Mutating a nanobody against a Bacillus HK97 gp10 family phage protein

A proline stands out at this site on the target, an HK97 gp10 family phage protein from Bacillus. It follows a run of charged residues in a loop that the starting nanobody holds with its framework and CDRs. All structures and outcomes here come from computer prediction, and none is measured.

Target sequence: MRIAVQVDGFDDALRRLERFGQDVEKRQVRALRAGGNVLRDGMRAEVPVSEIDHKHIKDDIKVRQTPKKDRPIPNAVSFDIGPGKETAWRAKFVHNGYVAKNGRFVRGNPFAVRAYRLKRVAINQAVMNEMRKGARS

Starting nanobody: EVQLQASGGGLVQPGGSLRLSCAASGITLNNYHMSWYRQAPGKQREVVATIISGDRTAYQDSVEGRFTISRDMAKNTVYLQMNSLKPEDTAVYFCNARSRDYSPENYWGQGTQVTVSS

Computed backbone of the complex, before any changes:
């Protein structure tokens, strides 16, 4: 299992739109992608960068729509934000920690949790801004 | 250690009812989206019902009106009341806890079998 933070439609703005059919789905996708991009930028800022010449995790943070089987809310769009396939295995150890060859536990750096905590207001604002675009007078 | 213990499955006739229970330890329900998923043979698992803060709930269209998700905070337990059961509801049902704060925390219980057959 790779490290990813899911963004879904449980906030009040998306709830109000759930009652209006097809327009809700298109707007939900745009709004959640906007929130996901804010979180992606936050994760890029928080993830440690190695001096080793390899693919860096910060360059592999993806914003991807959650497959139907993994959706946490029935019939609602959600997005996964986190490292892609190229770095997911390293990101897991960086985030959660691991036991080194000498038996010592190396403490994790939970950059994804920290990014969400730092950006949650900005994420919600980005989602709400996309929802409001359809309500202009 | 986080544990989710699902129970309450069984064999029931079409139109019957069952109540599934998911007893949680190692977490406080308020901090998590609690969901029931199901997986029928040969099919992908799918989310059936989810409950979050403030008793907000969401249901798959095929079960809305027939299934009710609820929780008992004193017992740290989530329930799925399943009424008007159909053969199509036959599956292994799983309890899931996912963090409300969009963290990567995601916990699964073992499944309980529900079979709807005459």
């Amino acid at each position: 299992m790779r490290i990813a933070v899911q963004v879904d439609g449980f906030d009040d703005a998306l709830r109000r739109l759930e009652r209006f059919g097809q327009d809700v789905e298109k707007r939900q996708v745009r709004a959640l992608r906007a929130g996901g991009n804010v979180l992606r930028d936050g994760m890029r800022a928080e993830v440690p960068v190695s001096e080793i010449d390899h693919k860096h995790i910060k360059d592999d943070i993806k914003v991807r729509q959650t497959p139907k089987k993994d959706r946490p809310i029935p019939n609602a769009v959600s997005f996964d934000i986190g490292p892609g396939k190229e770095t997911a295995w390293r990101a897991k150890f960086v985030h959660n920690g691991y036991v080194a060859k000498n038996g010592r536990f190396v403490r994790g750096n939970p950059f994804a949790v920290r990014a969400y905590r730092l950006k949650r207001v900005a994420i919600n604002q980005a989602v709400m801004n996309e929802m409001r675009k359809g309500a202009r007078s | 250690e986080v544990q989710l213990q699902a129970s309450g499955g069984g064999l029931v006739q079409p139109g019957g009812s069952l109540r599934l229970s998911c007893a949680a330890s190692g977490i406080t329900l308020n901090n998590y989206h609690m969901s029931w998923y199901r997986q029928a043979p040969g099919k992908q698992r799918e989310v059936v019902a989810t409950i979050i803060s403030g008793d907000r709930t969401a249901y798959q269209d095929s079960v809305e009106g027939r299934f009710t998700i609820s929780r008992d905070m004193a017992k740290n337990t989530v329930y799925l009341q399943m009424n008007s059961l159909k053969p199509e509801d036959t599956a292994v049902y799983f309890c899931n806890a996912r963090s409300r704060d969009y963290s990567p925390e995601n916990y699964w219980g073992q499944g309980t079998q529900v079979t709807v057959s005459s």

Numbering is sequential along each chain, without an antibody scheme. The proline is target P72, and its backbone hydrogen-bonds to binder T50. Each variant is built on the best design so far, called the reference, and compared with it.

1. Variant R98T/Y102D is predicted to be affinity-lowering. In CDR3, R98 hydrogen-bonds to target Q6 and rests on P72, while Y102 lies against target V5. Both replacements are shorter and may not reach these partners, but the variant has no reliable placement and neither mutation is isolated.

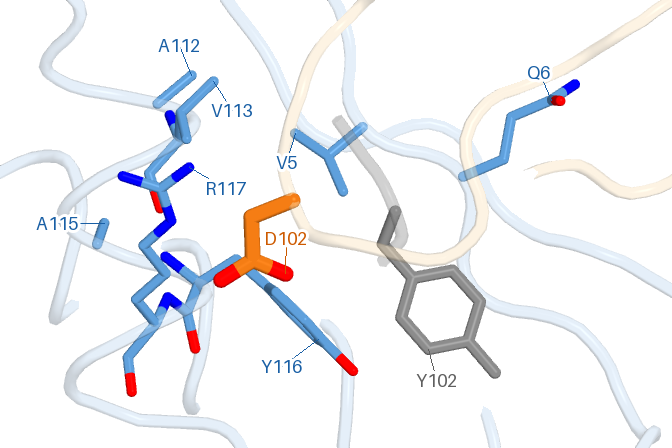
Y102D laid onto the earlier pose near target V5, Q6 and Y116, with the old side chain gray, the new one orange and target residues blue. Here and below, any dashes link polar atoms that lie close in one sampled model; only those that persist from model to model count as bonds in the text.

2. The computed outcome of A58S/P104E is a loss of binding. A58 in CDR2 grazes target I73 and P74, and P104 in CDR3 leans on target I3. Polar side chains may suit these nonpolar neighbors poorly, though the model is too uncertain to show new contacts.

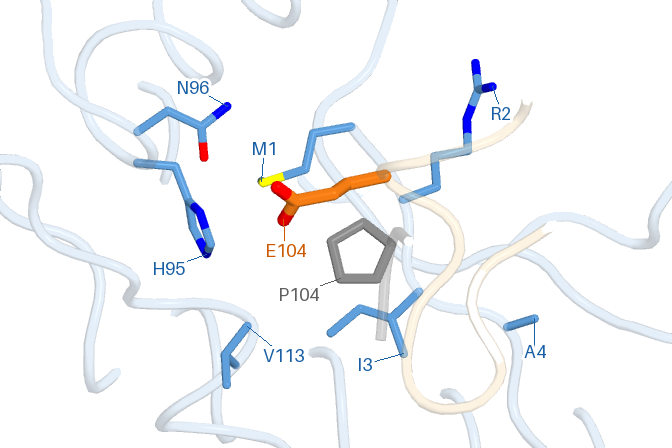
P104E near target M1, I3 and H95.

3. With R98N, the modelled association seems to deteriorate, and no clear pose emerges. Asparagine can hydrogen-bond, but probably cannot span target Q6 and P72 as arginine does.

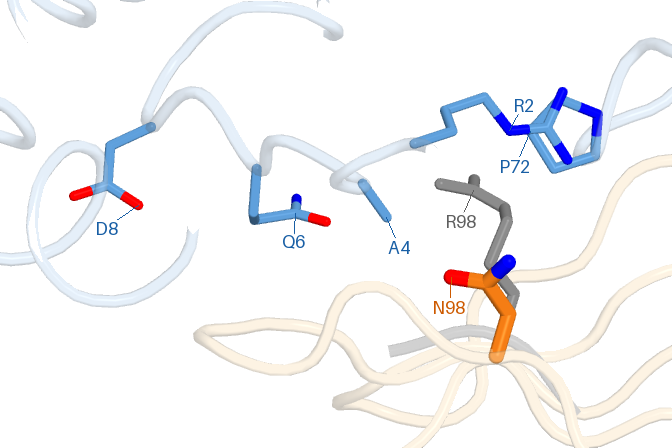
R98N near target Q6, D8 and P72.

4. R98I/P104W is likely detrimental to predicted binding. Isoleucine removes the polar group that meets target Q6, and tryptophan adds bulk beside target I3. The placement is uncertain, and either mutation could be responsible.

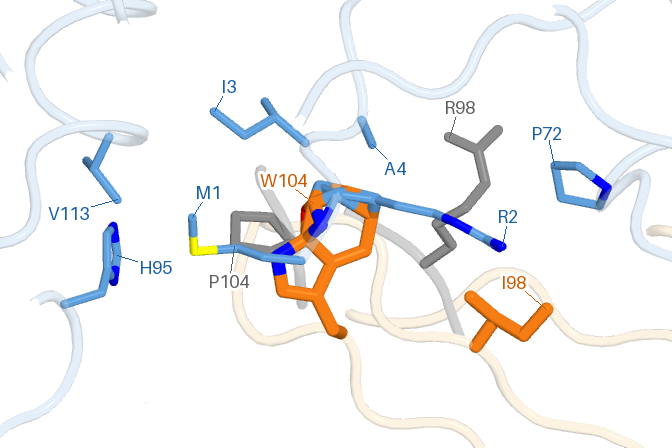
R98I/P104W near target I3, P72 and H95.

5. Consider R98I alone. The predicted affinity is lowered, again without a dependable pose, so the previous loss needs no contribution from P104W. A branched hydrocarbon apparently cannot replace arginine between target Q6 and P72 in this design.

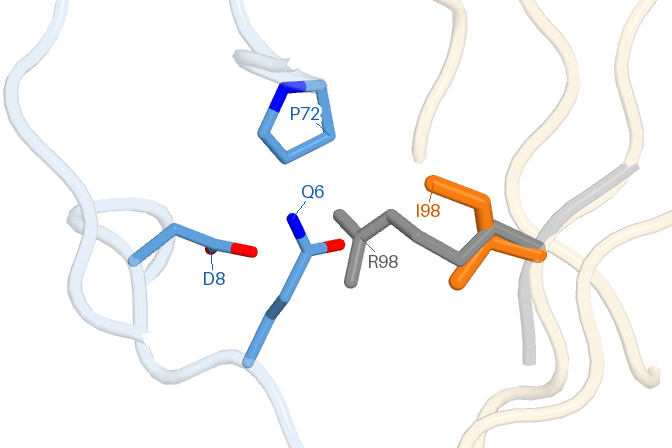
R98I laid onto the earlier pose near target Q6, D8 and P72.

6. Variant A58I is computed to be affinity-lowering, and the complex becomes poorly defined. Alanine only brushes target I73 and P74, but a light contact need not mean spare room. Isoleucine may crowd the loop.

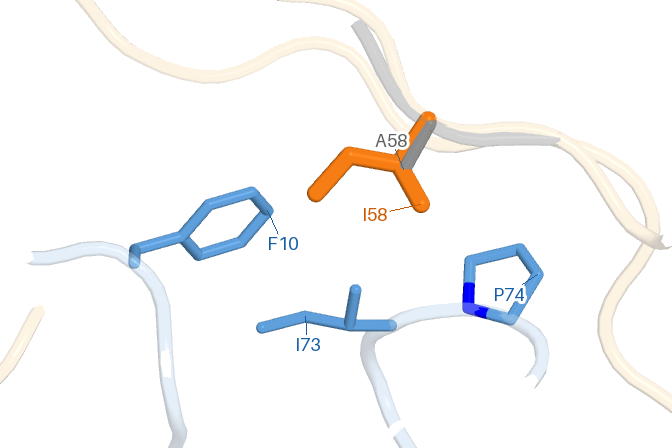
A58I laid onto the earlier pose near target F10, I73 and P74.

7. The predicted outcome of S35Y/I52L is weaker binding. S35 in CDR1 sits at the edge of target P72, and I52 in CDR2 contacts target F10. The added ring or the altered branching could spoil the fit, but there is no trustworthy pose to tell which.

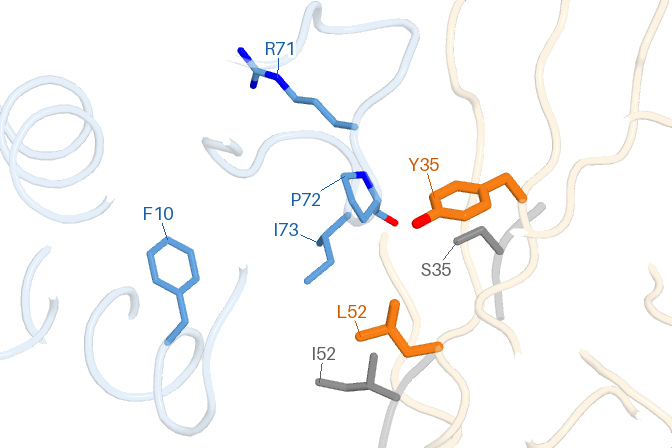
S35Y/I52L near target F10, P72 and I73.

8. With R56H, the modelled association seems to hold. In CDR2, R56 lies against target F10 and hydrogen-bonds to its backbone, but also approaches the like charge of target R15. Histidine gives up the F10 contacts and hydrogen-bonds to R15 instead, apparently an even trade. The reference keeps R56.

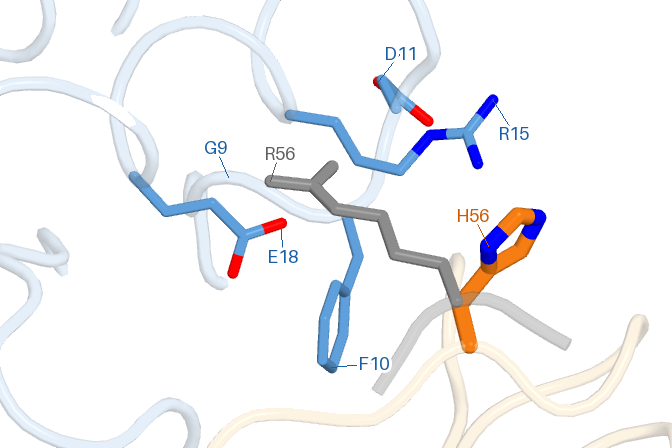
R56H near target F10, D11 and R15.

9. R98Y/D101L is expected to be detrimental to binding. The mutations remove the arginine that meets target Q6 and P72, along with a CDR3 aspartate that skims target Y116. No convincing pose results, so the contacts cannot apportion the loss.

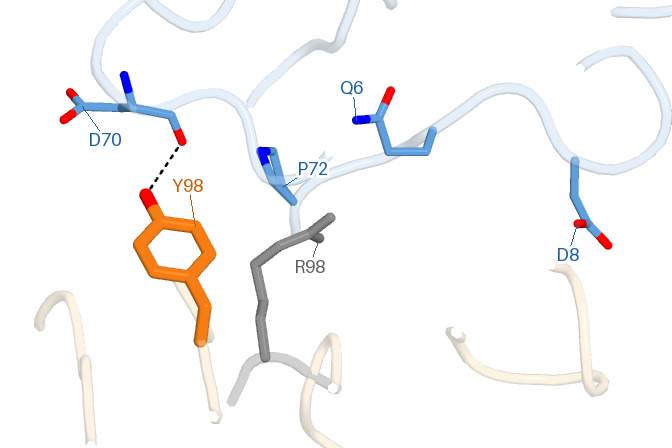
R98Y near target Q6, D70 and P72.

10. Consider R56K/R98G. The computed affinity is lowered, and the placement is unresolved. Lysine keeps a positive charge near target R15, while glycine leaves no side chain for target Q6 or P72. Earlier losses at position 98 make glycine the likelier cause, though it is not tested alone.

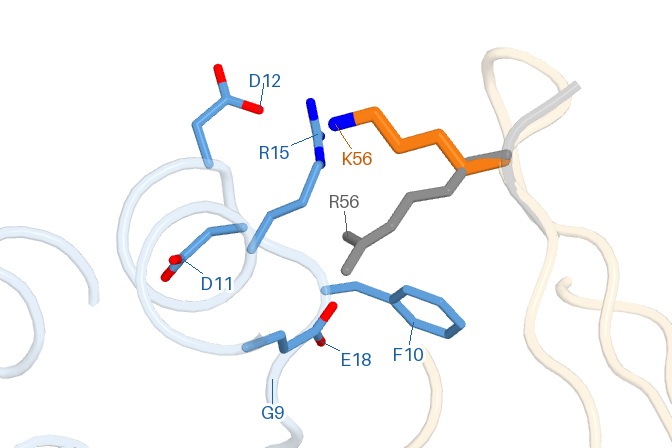
R56K laid onto the earlier pose near target F10, D11 and R15.

11. Variant Y102H is predicted to be affinity-enhancing. Histidine keeps tyrosine's contact with target V5, adds contacts with D11 and Y116, and hydrogen-bonds to D11 and the Q6 backbone. A compact ring with polar nitrogens seems to suit this mixed surface. Y102H enters the reference.

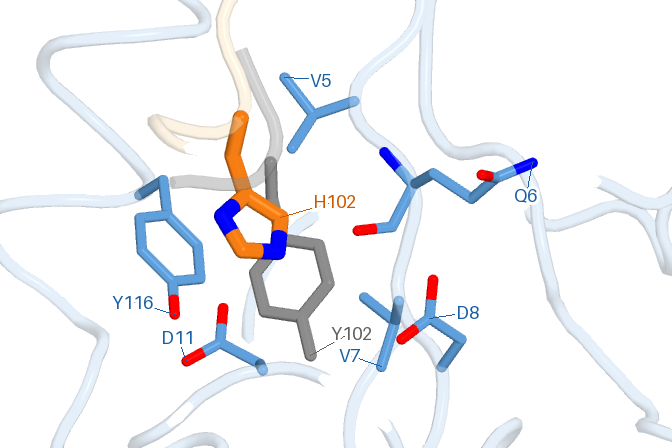
Y102H near target V5, Q6, D11 and Y116.

12. The modelled outcome of R98Y/P104Y is a loss of binding. Y98 trades arginine's contacts with target Q6 and P72 for a hydrogen bond to the A4 backbone. Y104 lies along target M1, R2 and I3 and bonds to the M1 backbone, but loses proline's contact with H95. Binder R56 gains a salt bridge with target D11, while binder I52 leaves target F10. The new contacts apparently fail to repay those lost.

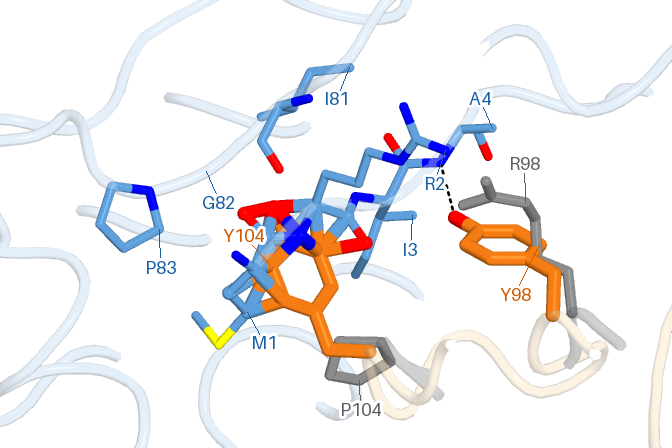
R98Y/P104Y near target M1, R2, I3 and A4.

13. With P104Y alone, the predicted association seems unchanged. Tyrosine retains proline's contacts with target I3 and H95 and extends to M1, A4 and V113, yet the wider footprint brings no clear gain. This points to R98Y as the cost in the previous variant. The reference stays as it is.

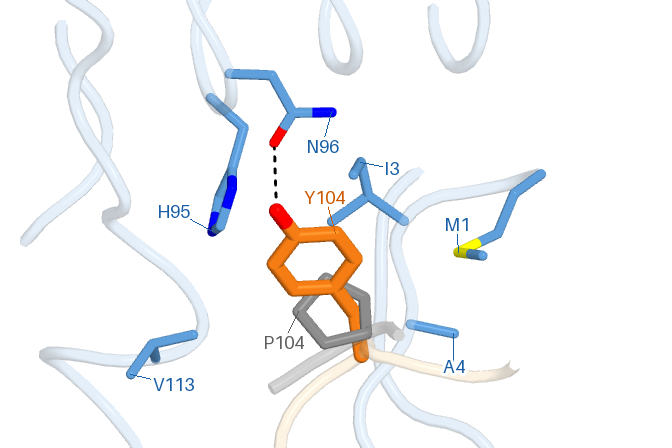
P104Y near target M1, I3, H95 and V113.

14. A58L is predicted to be strongly detrimental to binding. In this reference, A58 nestles against target F10 and P74, whereas the leucine variant cannot be placed reliably. As with isoleucine, the space is probably too small.

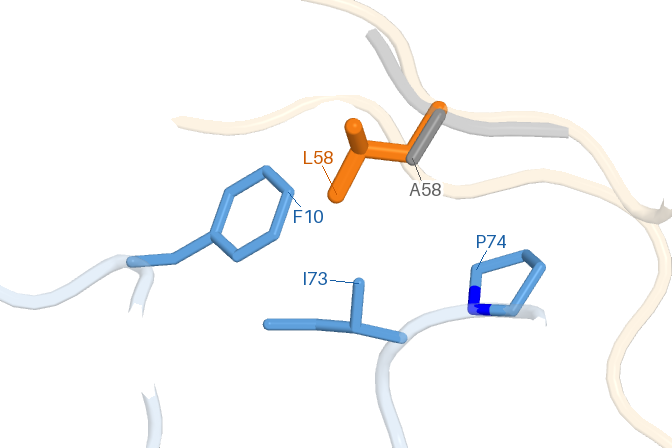
A58L laid onto the earlier pose near target F10, I73 and P74.

15. Consider A58L/S103L. The computed affinity is sharply lowered, with no settled pose. S103 in CDR3 only grazes target V113. Since A58L beside the target loop causes a large loss by itself, this variant says little about leucine at 103.

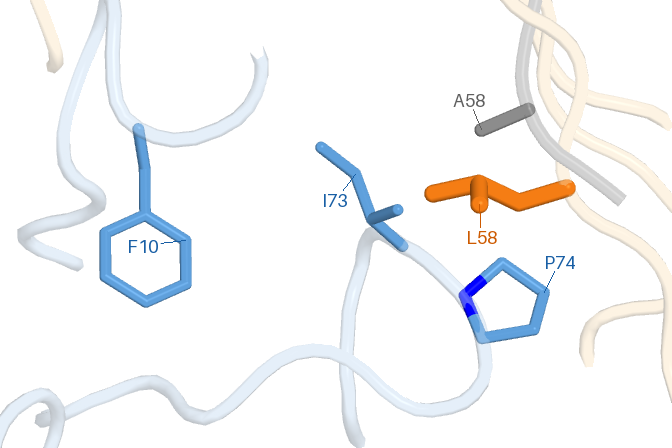
A58L near target F10, I73 and P74.

16. Variant H33L/P104Y is modelled as affinity-enhancing. In CDR1, H33 has no steady partner, whereas L33 presses against the nonpolar ring of target P72. Y104 keeps target I3 and H95 and adds M1, R2 and A112. Binder R98 gains a hydrogen bond to the target D70 backbone, and binder I52 loses target F10. Because P104Y alone is neutral, L33 probably supplies the gain, by itself or with the tyrosine. Both are carried forward.

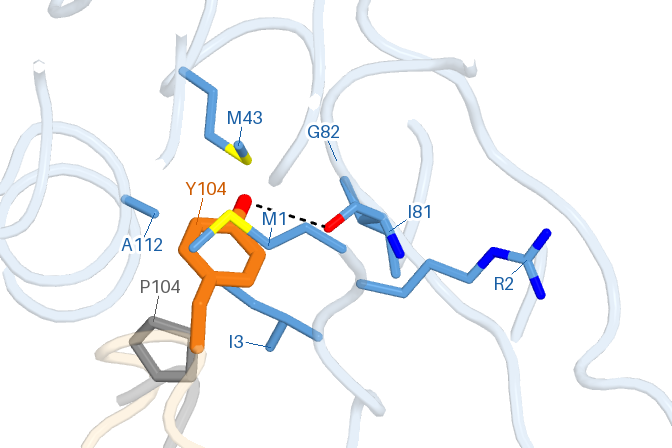
P104Y near target M1, R2, I3 and A112.

17. The predicted outcome of R98Y/S103L is a gain in binding. The pose shifts, and Y98 gives up arginine's contacts with target D70 and P72 to lie against R2 and hydrogen-bond to its backbone. Where serine only brushes the target, L103 settles among P83, H95, F111 and A112, and its backbone bonds to N96. Binder H102 moves from target Y116 to N96, and binder Y104 leaves target I3 and H95 and bonds to the P83 backbone. Binder Y37 now bonds to the target D70 backbone. Covering the largely nonpolar patch may favor a pose in which Y98 fits, but neither mutation is isolated. Both join the reference.

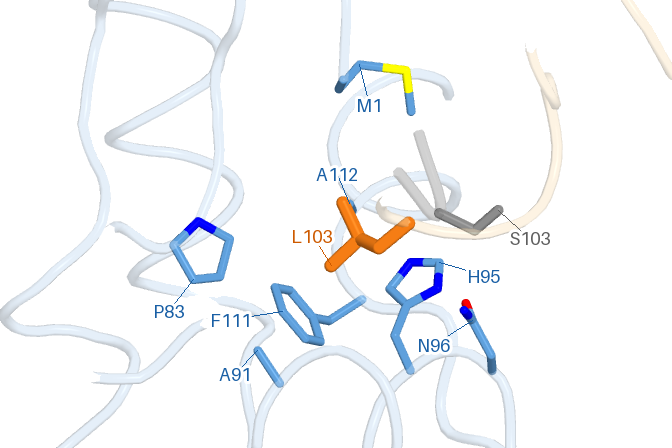
S103L near target P83, H95, F111 and A112, with the old binder laid onto the new pose.

18. With A58S/Y98W, the modelled association seems to deteriorate greatly. S58 only skims target I73 and P74, where alanine sits firmly against P74. W98 rests on target P72 and loses tyrosine's contact and backbone hydrogen bond with R2. Either change could explain the loss, and the reference is retained.

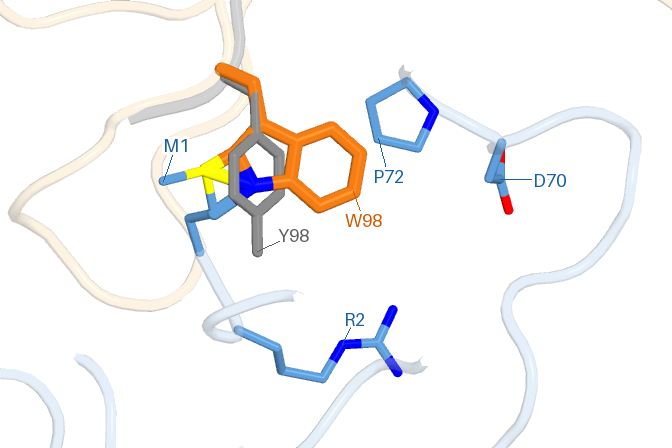
Y98W near target R2, D70 and P72.

The best design is variant 17, which carries H33L/R98Y/Y102H/S103L/P104Y. Its predicted binding is far better than that of the start, although its modelled interface is only moderately confident.

Final nanobody: EVQLQASGGGLVQPGGSLRLSCAASGITLNNYLMSWYRQAPGKQREVVATIISGDRTAYQDSVEGRFTISRDMAKNTVYLQMNSLKPEDTAVYFCNAYSRDHLYENYWGQGTQVTVSS

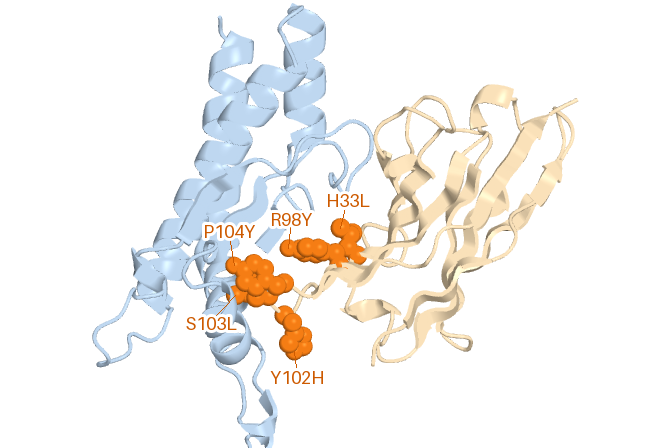
The final complex, with the target pale blue, the binder pale orange and the side chains that differ from the start as orange spheres.

The predictions favor a binder that holds the target loop from K69 to N75 with both polar and nonpolar groups. Binder Y37 and T50 hydrogen-bond to the loop's backbone, R45 forms a salt bridge with target D70, and D61 and the Y59 backbone bond to target N75. Aliphatic L33, V47 and I52 cover the target's P72, I73 and P74 stretch. Position 58 is best left as alanine, since isoleucine and leucine are unfavorable and both serine-containing variants lose ground.

In CDR3, the predictions favor leucine at 103 against target P83, H95, F111 and A112, flanked by histidine at 102 beside target N96 and tyrosine at 104 beside P83 and A88. Position 98 depends on its surroundings. Arginine is preferred in the early pose, while tyrosine, reaching target R2, is favored only in the design that also has L33 and L103. Shortening the side chain at 98 and adding bulk at 58 are the clearest changes to avoid.